Interviewer: What part of the target does the binder cover?

Designer: The target is a WH2 domain-containing protein from a Veillonellaceae bacterium. The binder lies along an exposed strand, between a mixed polar and hydrophobic loop and a largely hydrophobic face of a helix. All the structures and binding outcomes we discuss come from computation, not measurement.

Interviewer: The target sequence is: MSKYDDLCAEYQQASARFNQYADYCYTFTDEFFTGLKEYLDCPDDTIKFYAPQDMLDIKQGCDLKKALLHSPDGYYSLCFSLTLKNSGEQDVVLAALRIKKASDYFLVKVGLSRKEFEISAKEDFIPAFDYIYDSIKNYYQRDGFIKSTSNPIGFAV

The starting design, a 70-residue minibinder, is: MSEALRILLRHLSILFGGAEFSTDPEKVIRISDNVVENADNVIYLGVDNQDEIIEEMRKALKELKKEVGL

Modelled complex:
């Protein structure tokens, strides 16, 4: 066995470890979004996924695998959107999600929140889902909310 | 790196939860155009001052376009 063959073997072993890590993160993220859809009881077509740097058309999403991008700090990052409807109008809520596998659990961050959610069982999703739901709810309940749709006809003097 | 490009990259990172973006000015312009164009109908979750961020991006985007001849 040559030294070259030894280096190829090390490359193969490192690649296999990374692929397993990537598979764990993908499976977890798929379960997270399956759970979020159930938690919200939203229509299937209201959640879309995006790779953060490819947000060229908010109306087009991509497969979850394509949306997940690995960062040097060990996190996978993606964006997702939730479409909210009102009488022919709609808003798109966009959120960033970051996921990292630790030894016994996953760490989940939503946006730039300093709060990390530690998730090792399905019931551990609920605090993260509550955070997402409450954040959207609070946005619409704020006193400063301004609807961006065009106004009905009116005169100013 | 130009100041306009730095401002755009910083604000994109804030809007997209710390995501890293290419520093290529053409790519930054394309993404920033999309963000600014859709701003009325997009809510960035966890971003307290998105209206101010969008307005600063409009100004920086105009400046960067001038720098690259657009």
């Amino acid at each position: 066995m040559s030294k070259y063959d030894d280096l190829c073997a090390e490359y193969q072993q490192a690649s296999a470890r990374f692929n397993q890590y990537a598979d764990y993160c993908y499976t977890f993220t798929d379960e997270f979004f399956t759970g979020l859809k159930e938690y919200l009881d939203c229509p299937d077509d209201t959640i879309k996924f995006y790779a953060p740097q490819d947000m060229l058309d908010i109306k087009q999403g991509c497969d979850l695998k394509k949306a997940l991008l690995h960062s040097p700090d060990g996190y996978y990052s993606l964006c997702f959107s939730l479409t909210l409807k009102n009488s022919g109008e709609q808003d798109v809520v966009l959120a960033a999600l970051r996921i990292k596998k630790a030894s016994d659990y996953f760490l989940v961050k939503v946006g730039l929140s300093r709060k990390e959610f530690e998730i090792s069982a399905k019931e551990d999703f609920i605090p993260a889902f509550d955070y997402i739901y409450d954040s959207i709810k609070n946005y619409y309940q704020r006193d400063g909310f301004i609807k961006s749709t065009s106004n009905p006809i009116g005169f100013a003097v | 790196m130009s100041e306009a490009l730095r401002i755009l990259l910083r604000h994109l990172s804030i809007l997209f939860g710390g995501a890293e973006f290419s520093t290529d000015p053409e790519k930054v312009i394309r993404i920033s155009d999309n963000v600014v164009e859709n701003a009325d109908n997009v809510i960035y979750l966890g971003v307290d001052n998105q209206d101010e961020i969008i307005e600063e991006m409009r100004k920086a985007l105009k400046e960067l376009k001038k720098e690259v001849g657009l």

How do they meet?

Designer: The binder's strand pairs with the backbone of target Val92 and Leu94. Its first two helices and the loop between them cover the target's Pro52 to Ile58 loop and reach Leu112.

Interviewer: The first step is F21P/Y44D. What happens?

Designer: Computed binding drops sharply, and no reliable pose emerges. In the starting design, binder loop residue Phe21 rests on target Pro52 and Gln53, and strand residue Tyr44 on target Leu94. Proline constrains the backbone, and aspartate would put a charge beside a leucine. Either could be responsible.

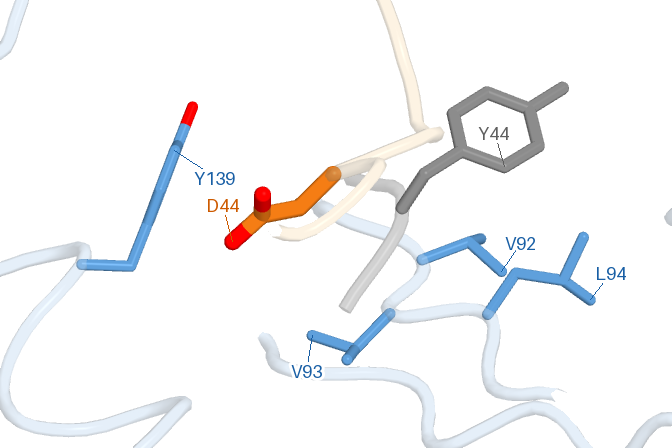
Y44D overlaid on the earlier pose near target Val92, Val93, Leu94 and Tyr139, with the old side chain gray, the new one orange and target residues blue. These views use one predicted model apiece and draw its polar contacts as dashes; the text follows the consensus of the predictions, so the two can differ.

Interviewer: And I14A/Y44I?

Designer: It is predicted to bind far worse than the start, with no convincing placement. Alanine shortens the binder's Ile14, which touches target Leu112 from the first helix. Isoleucine keeps position 44 hydrophobic but lacks the flat ring. Both may give up useful packing.

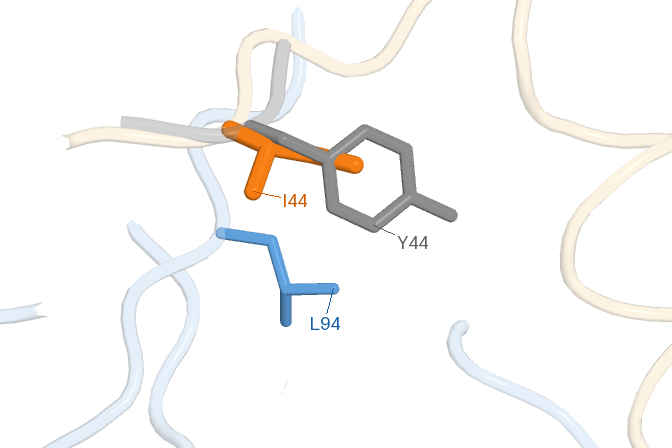
Y44I beside target Leu94.

Interviewer: What about V42T/L45Y?

Designer: Computed binding falls steeply, and the pose is uncertain. Binder strand residue Val42 only grazes the target, whereas Leu45, just past the strand, nestles among target Val93, Ala95, Ser135 and Ile136. Tyrosine may be too large there, though the more polar threonine could also matter.

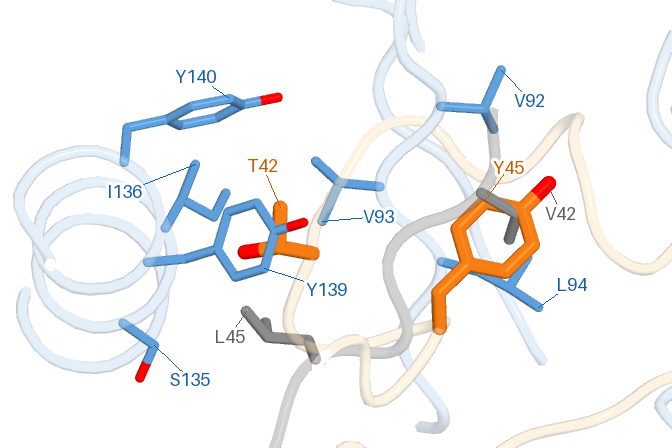
L45Y and V42T overlaid on the earlier pose near target Val92, Val93, Leu94, Ser135, Ile136 and Tyr139.

Interviewer: How does R30K/Y44L fare?

Designer: Predicted binding is much worse, again without a dependable pose. Binder Arg30, in the second helix, leans on target Leu56, and lysine keeps its charge. That seems the milder change, so I suspect the loss of Tyr44's ring against target Leu94, but neither is tested alone.

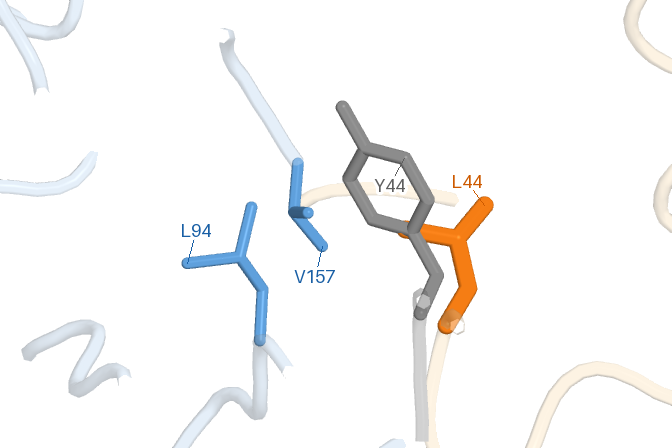
Y44L with target Leu94 and Val157.

Interviewer: Next is F16S/N34F.

Designer: Computed binding goes up, making this the running best. In the binder's first helix, Ser16 keeps Phe16's contact with target Met55 but loses Cys79 and Leu94. In the second helix, Phe34 trades asparagine's hydrogen bond to the Met55 backbone for packing across target Leu56, Asp57 and Ile58. Binder Leu12, Phe21 and Ile31 also settle onto Leu56 as Arg30 leaves it. Broader coverage of this loop plausibly explains the pair's gain.

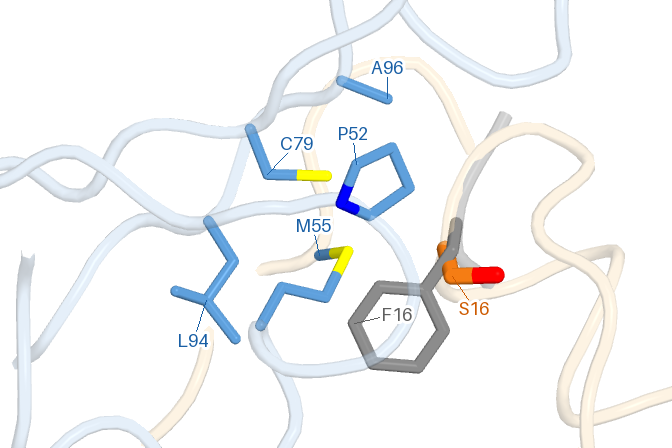
F16S with target Pro52, Met55, Cys79, Leu94 and Ala96.

Interviewer: On that background, what does I31K/G46F do?

Designer: It is predicted to bind better, and both mutations carry forward. Binder position 31, in the second helix, exchanges packing on target Leu56 for a salt bridge with Asp57 and a hydrogen bond to the Gln53 backbone. In the loop after the binder's strand, Gly46 hardly reaches the target, but Phe46 contacts Ala95, Val110, Tyr131, Ile132 and Ser135. Charge pairing and hydrophobic burial could both contribute.

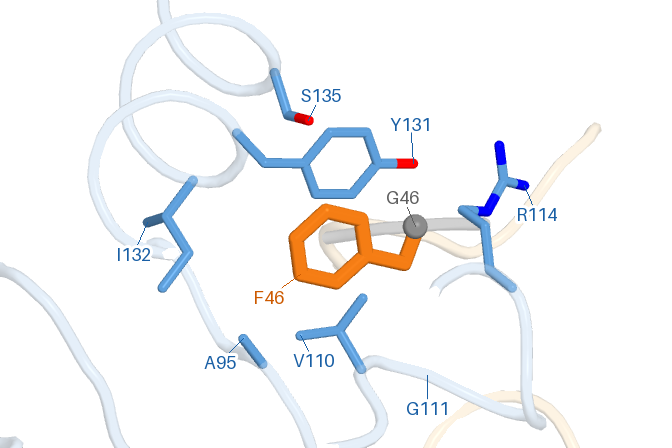
G46F with target Ala95, Val110, Gly111, Arg114, Tyr131, Ile132 and Ser135.

Interviewer: And L15I/G18A?

Designer: That gives a large drop in computed binding and no trustworthy pose. Binder Leu15, in the first helix, and Gly18, in the following loop, only brush the target, so contacts don't explain it. A branch near the backbone or the loss of glycine's flexibility might disturb the binder's own shape.

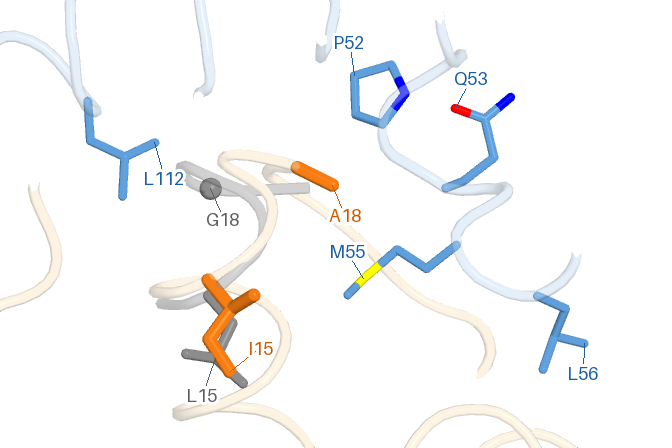
L15I and G18A with target Pro52, Gln53, Met55, Leu56 and Leu112.

Interviewer: What comes of S16F/S32A?

Designer: Computed binding rises, and this becomes the running best. Binder Ser16 touches target Met55 and Leu56, while the restored phenylalanine reaches Pro52 and Cys79. The adjoining binder loop gains backbone hydrogen bonds, from Gly17 to target Arg98 and from Glu20 to target Gln53, although Lys31 loses its own bond to Gln53. Position 32, in the second helix, has no lasting target contact either way. The ring probably helps seat the loop, but alanine could also stabilize its helix.

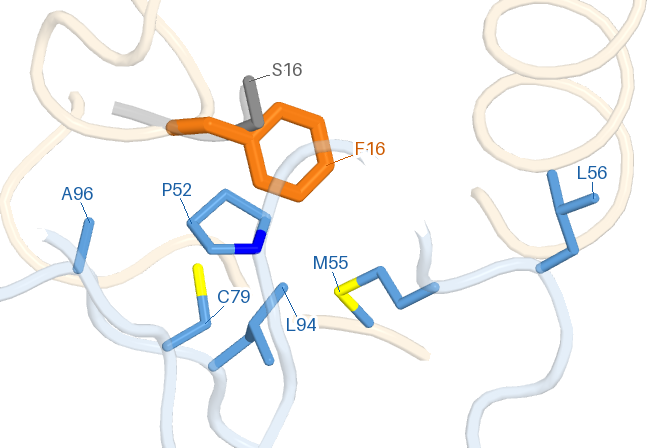
S16F with target Pro52, Met55, Leu56, Cys79, Leu94 and Ala96.

Interviewer: How about N41R/F46D?

Designer: Predicted binding is essentially unchanged, so the running best stays. Binder position 41, at the end of the second helix, keeps its backbone bond to target Val92. Asp46 gives up most of the phenylalanine's packing but touches and hydrogen-bonds to target Tyr131, while binder Leu45 gains target Ile132. These may offset the loss.

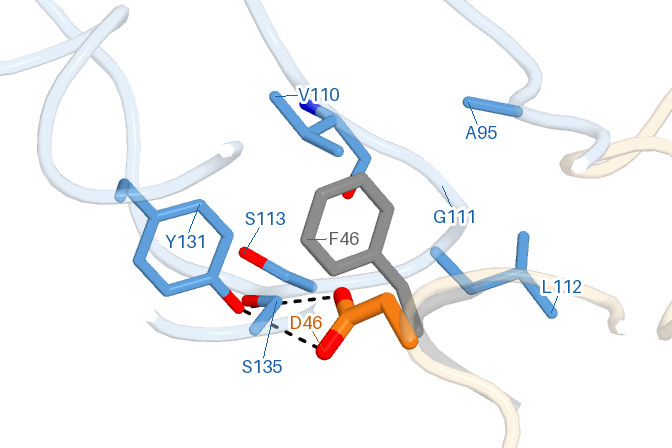
F46D with target Ala95, Val110, Gly111, Leu112, Ser113, Tyr131 and Ser135.

Interviewer: Then E20F/Y44A?

Designer: It is predicted to bind far worse, and its position is unresolved. Binder loop residue Glu20 bonds to target Gln53 through its backbone, which phenylalanine could in principle preserve. Alanine removes the Tyr44 ring from target Leu94. Every replacement of that tyrosine accompanies a large predicted loss, though always alongside another mutation.

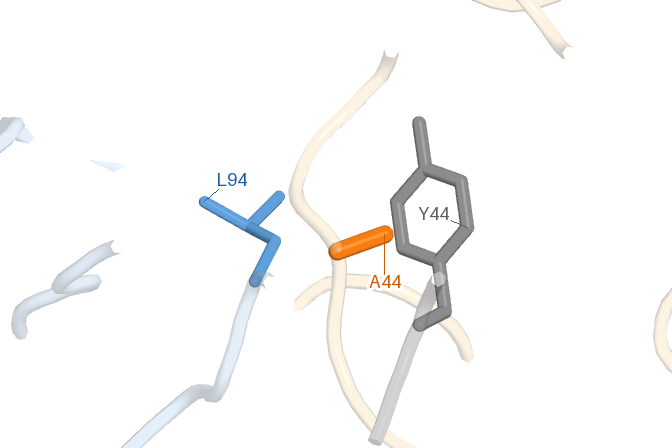
Y44A overlaid on the earlier pose beside target Leu94.

Interviewer: What does L45Q do by itself?

Designer: Computed binding goes down heavily, leaving no credible pose. Glutamine is roughly leucine's size but would bring a polar amide among target Val93, Ala95 and Ile136. Together with the tyrosine variant, this suggests that binder position 45 needs a nonpolar side chain of moderate size.

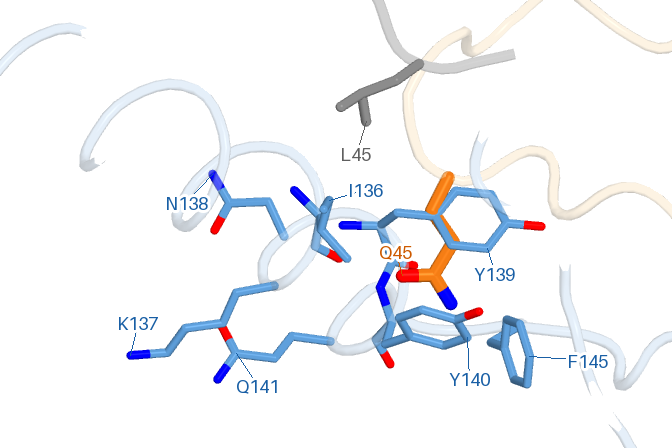
L45Q overlaid on the earlier pose, with target Ile136, Tyr139, Tyr140 and Phe145 among the residues drawn.

Interviewer: And S13Q/F46I?

Designer: Predicted binding is far worse, with no settled pose. Binder Ser13, in the first helix, just skims target Leu112. Isoleucine at 46 may fit poorly where the flat ring lies against target Val110 and Tyr131. Lost packing alone is an incomplete explanation, since the aspartate variant holds level, and glutamine may share the blame.

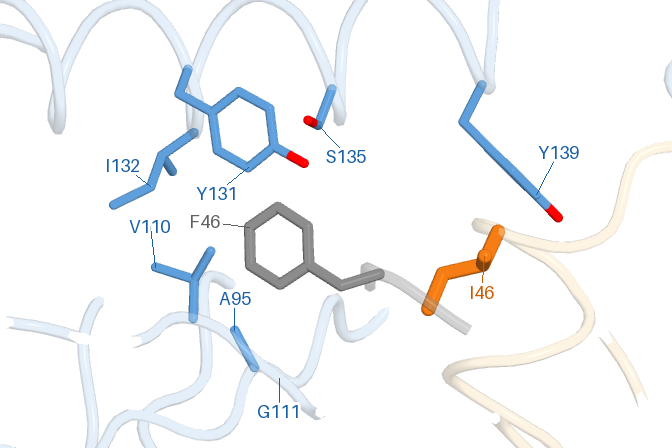
F46I overlaid on the earlier pose near target Ala95, Val110, Gly111, Tyr131, Ile132 and Ser135.

Interviewer: What happens with I43V?

Designer: The design is predicted to bind better, so valine joins the running best. This binder strand residue keeps its backbone bonds to target Val92 and Leu94 and its packing on Val93 and Tyr139. It no longer touches target Asp91, and binder Asp40 loses a bond to target Ser148. No new contact explains the gain, but the smaller side chain may let the strands pair more comfortably.

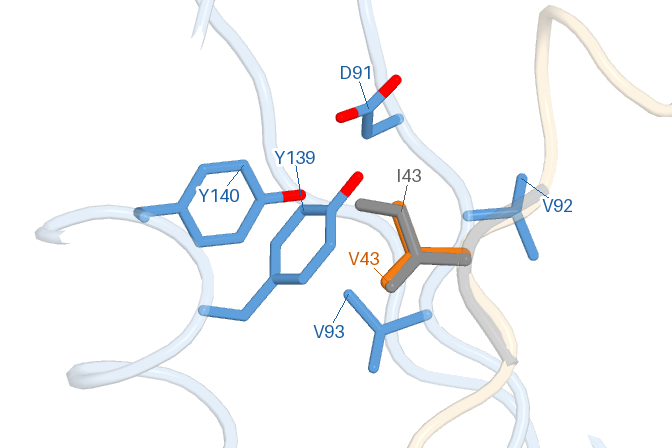
I43V with target Asp91, Val92, Val93, Tyr139 and Tyr140.

Interviewer: And K31I/V43H?

Designer: Computed binding falls a long way. In the running best, binder Lys31 hydrogen-bonds to the backbone of target Pro52 and Met55, whereas isoleucine merely rests on Gln53. His43 keeps the strand pairing and the contact with target Tyr139 but loses Val93. Both losses plausibly count, even though the Asp40 bond returns.

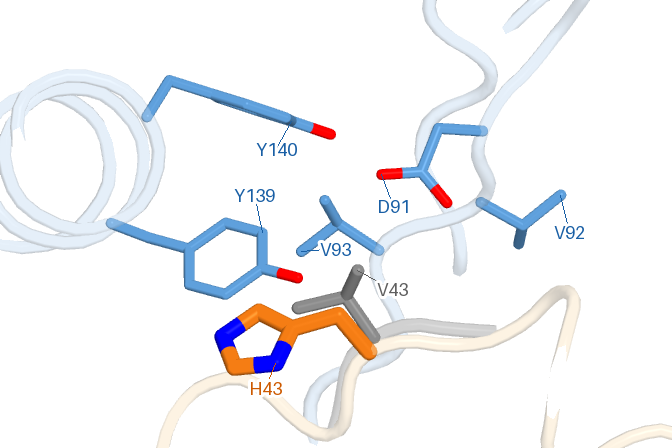
V43H with target Asp91, Val92, Val93, Tyr139 and Tyr140.

Interviewer: What about G17V/F21L?

Designer: It is predicted to bind much worse. In the binder's loop, Val17 touches target Ala96, Arg98, Gly111 and Leu112 but lacks glycine's backbone bond to Arg98. Leu21 fails to keep the ring's hold on target Pro52 and Gln53. Binder Phe16 also loses target Cys79, and Phe46 loses its contacts with target Arg114, which suggests the binder shifts.

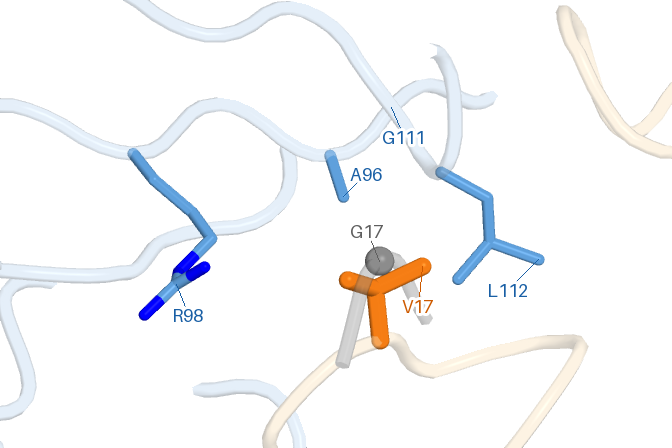
G17V with target Ala96, Arg98, Gly111 and Leu112.

Interviewer: How does G17Y/G18F turn out?

Designer: Computed binding declines sharply. Binder Tyr17 lies against target Ala96, Gly111 and Leu112, while Phe18 finds no steady partner. The bonds to target Arg98 and Arg114 disappear, as does Glu20's to Gln53, despite new contacts from binder Phe16 and Lys31. My inference is that this loop needs glycine's small size and backbone freedom.

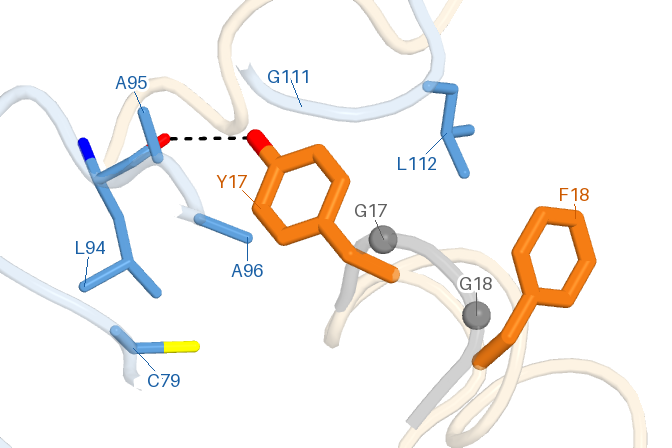
G17Y and G18F with target Cys79, Leu94, Ala95, Ala96, Gly111 and Leu112.

Interviewer: And F46L?

Designer: Predicted binding is far worse, and no reliable pose remains. Binder Phe46 spans target Ala95, Val110, Gly111, Tyr131, Ile132 and Ser135, and both touches and hydrogen-bonds to Arg114. Hydrophobic character alone appears insufficient, and shape may matter more. The contacts don't explain why leucine fares so badly when designs with glycine or aspartate here keep a pose.

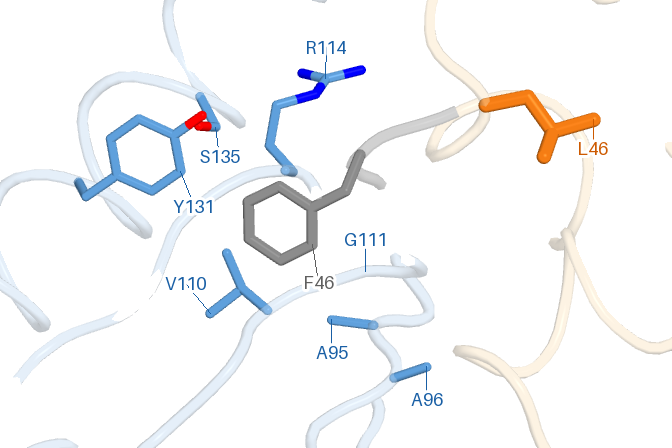
F46L overlaid on the earlier pose near target Ala95, Val110, Gly111, Arg114, Tyr131 and Ser135.

Interviewer: Which design is best overall?

Designer: The one from the I43V step, which carries I31K/S32A/N34F/I43V/G46F relative to the start. It is predicted to bind far better than the starting design, with a confidently modelled interface.

Its sequence is: MSEALRILLRHLSILFGGAEFSTDPEKVIRKADFVVENADNVVYLFVDNQDEIIEEMRKALKELKKEVGL

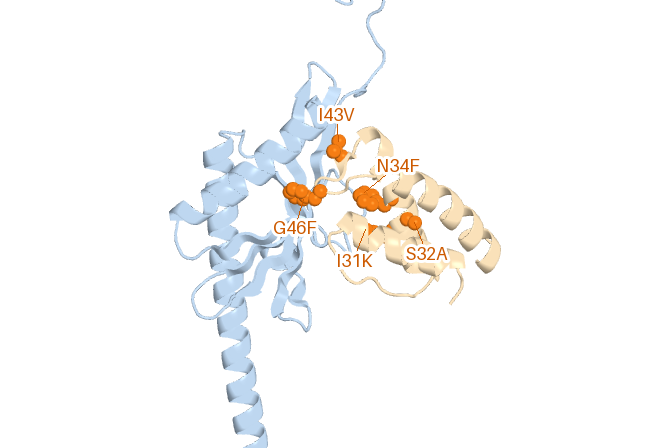
The whole final complex, with the target pale blue, the binder pale orange and side chains that differ from the start as orange spheres.

Interviewer: So what does this target want from a binder?

Designer: The predictions favor backbone pairing with target Val92 and Leu94, supported by a compact valine at binder position 43, tyrosine at 44 and leucine at 45. Phenylalanine at 46 suits the surface around target Val110 and Tyr131, though an aspartate variant holds level. Over the target's Pro52 to Ile58 loop, they favor aromatic rings at binder positions 16, 21 and 34, with lysine at 31 donating hydrogen bonds to the backbone.

They disfavor glutamine at binder position 45 and leucine at 46. With less certainty, because those mutations come in pairs, they also argue against tyrosine at 45, isoleucine at 46, histidine at 43, and replacing Tyr44 or the glycines at 17 and 18.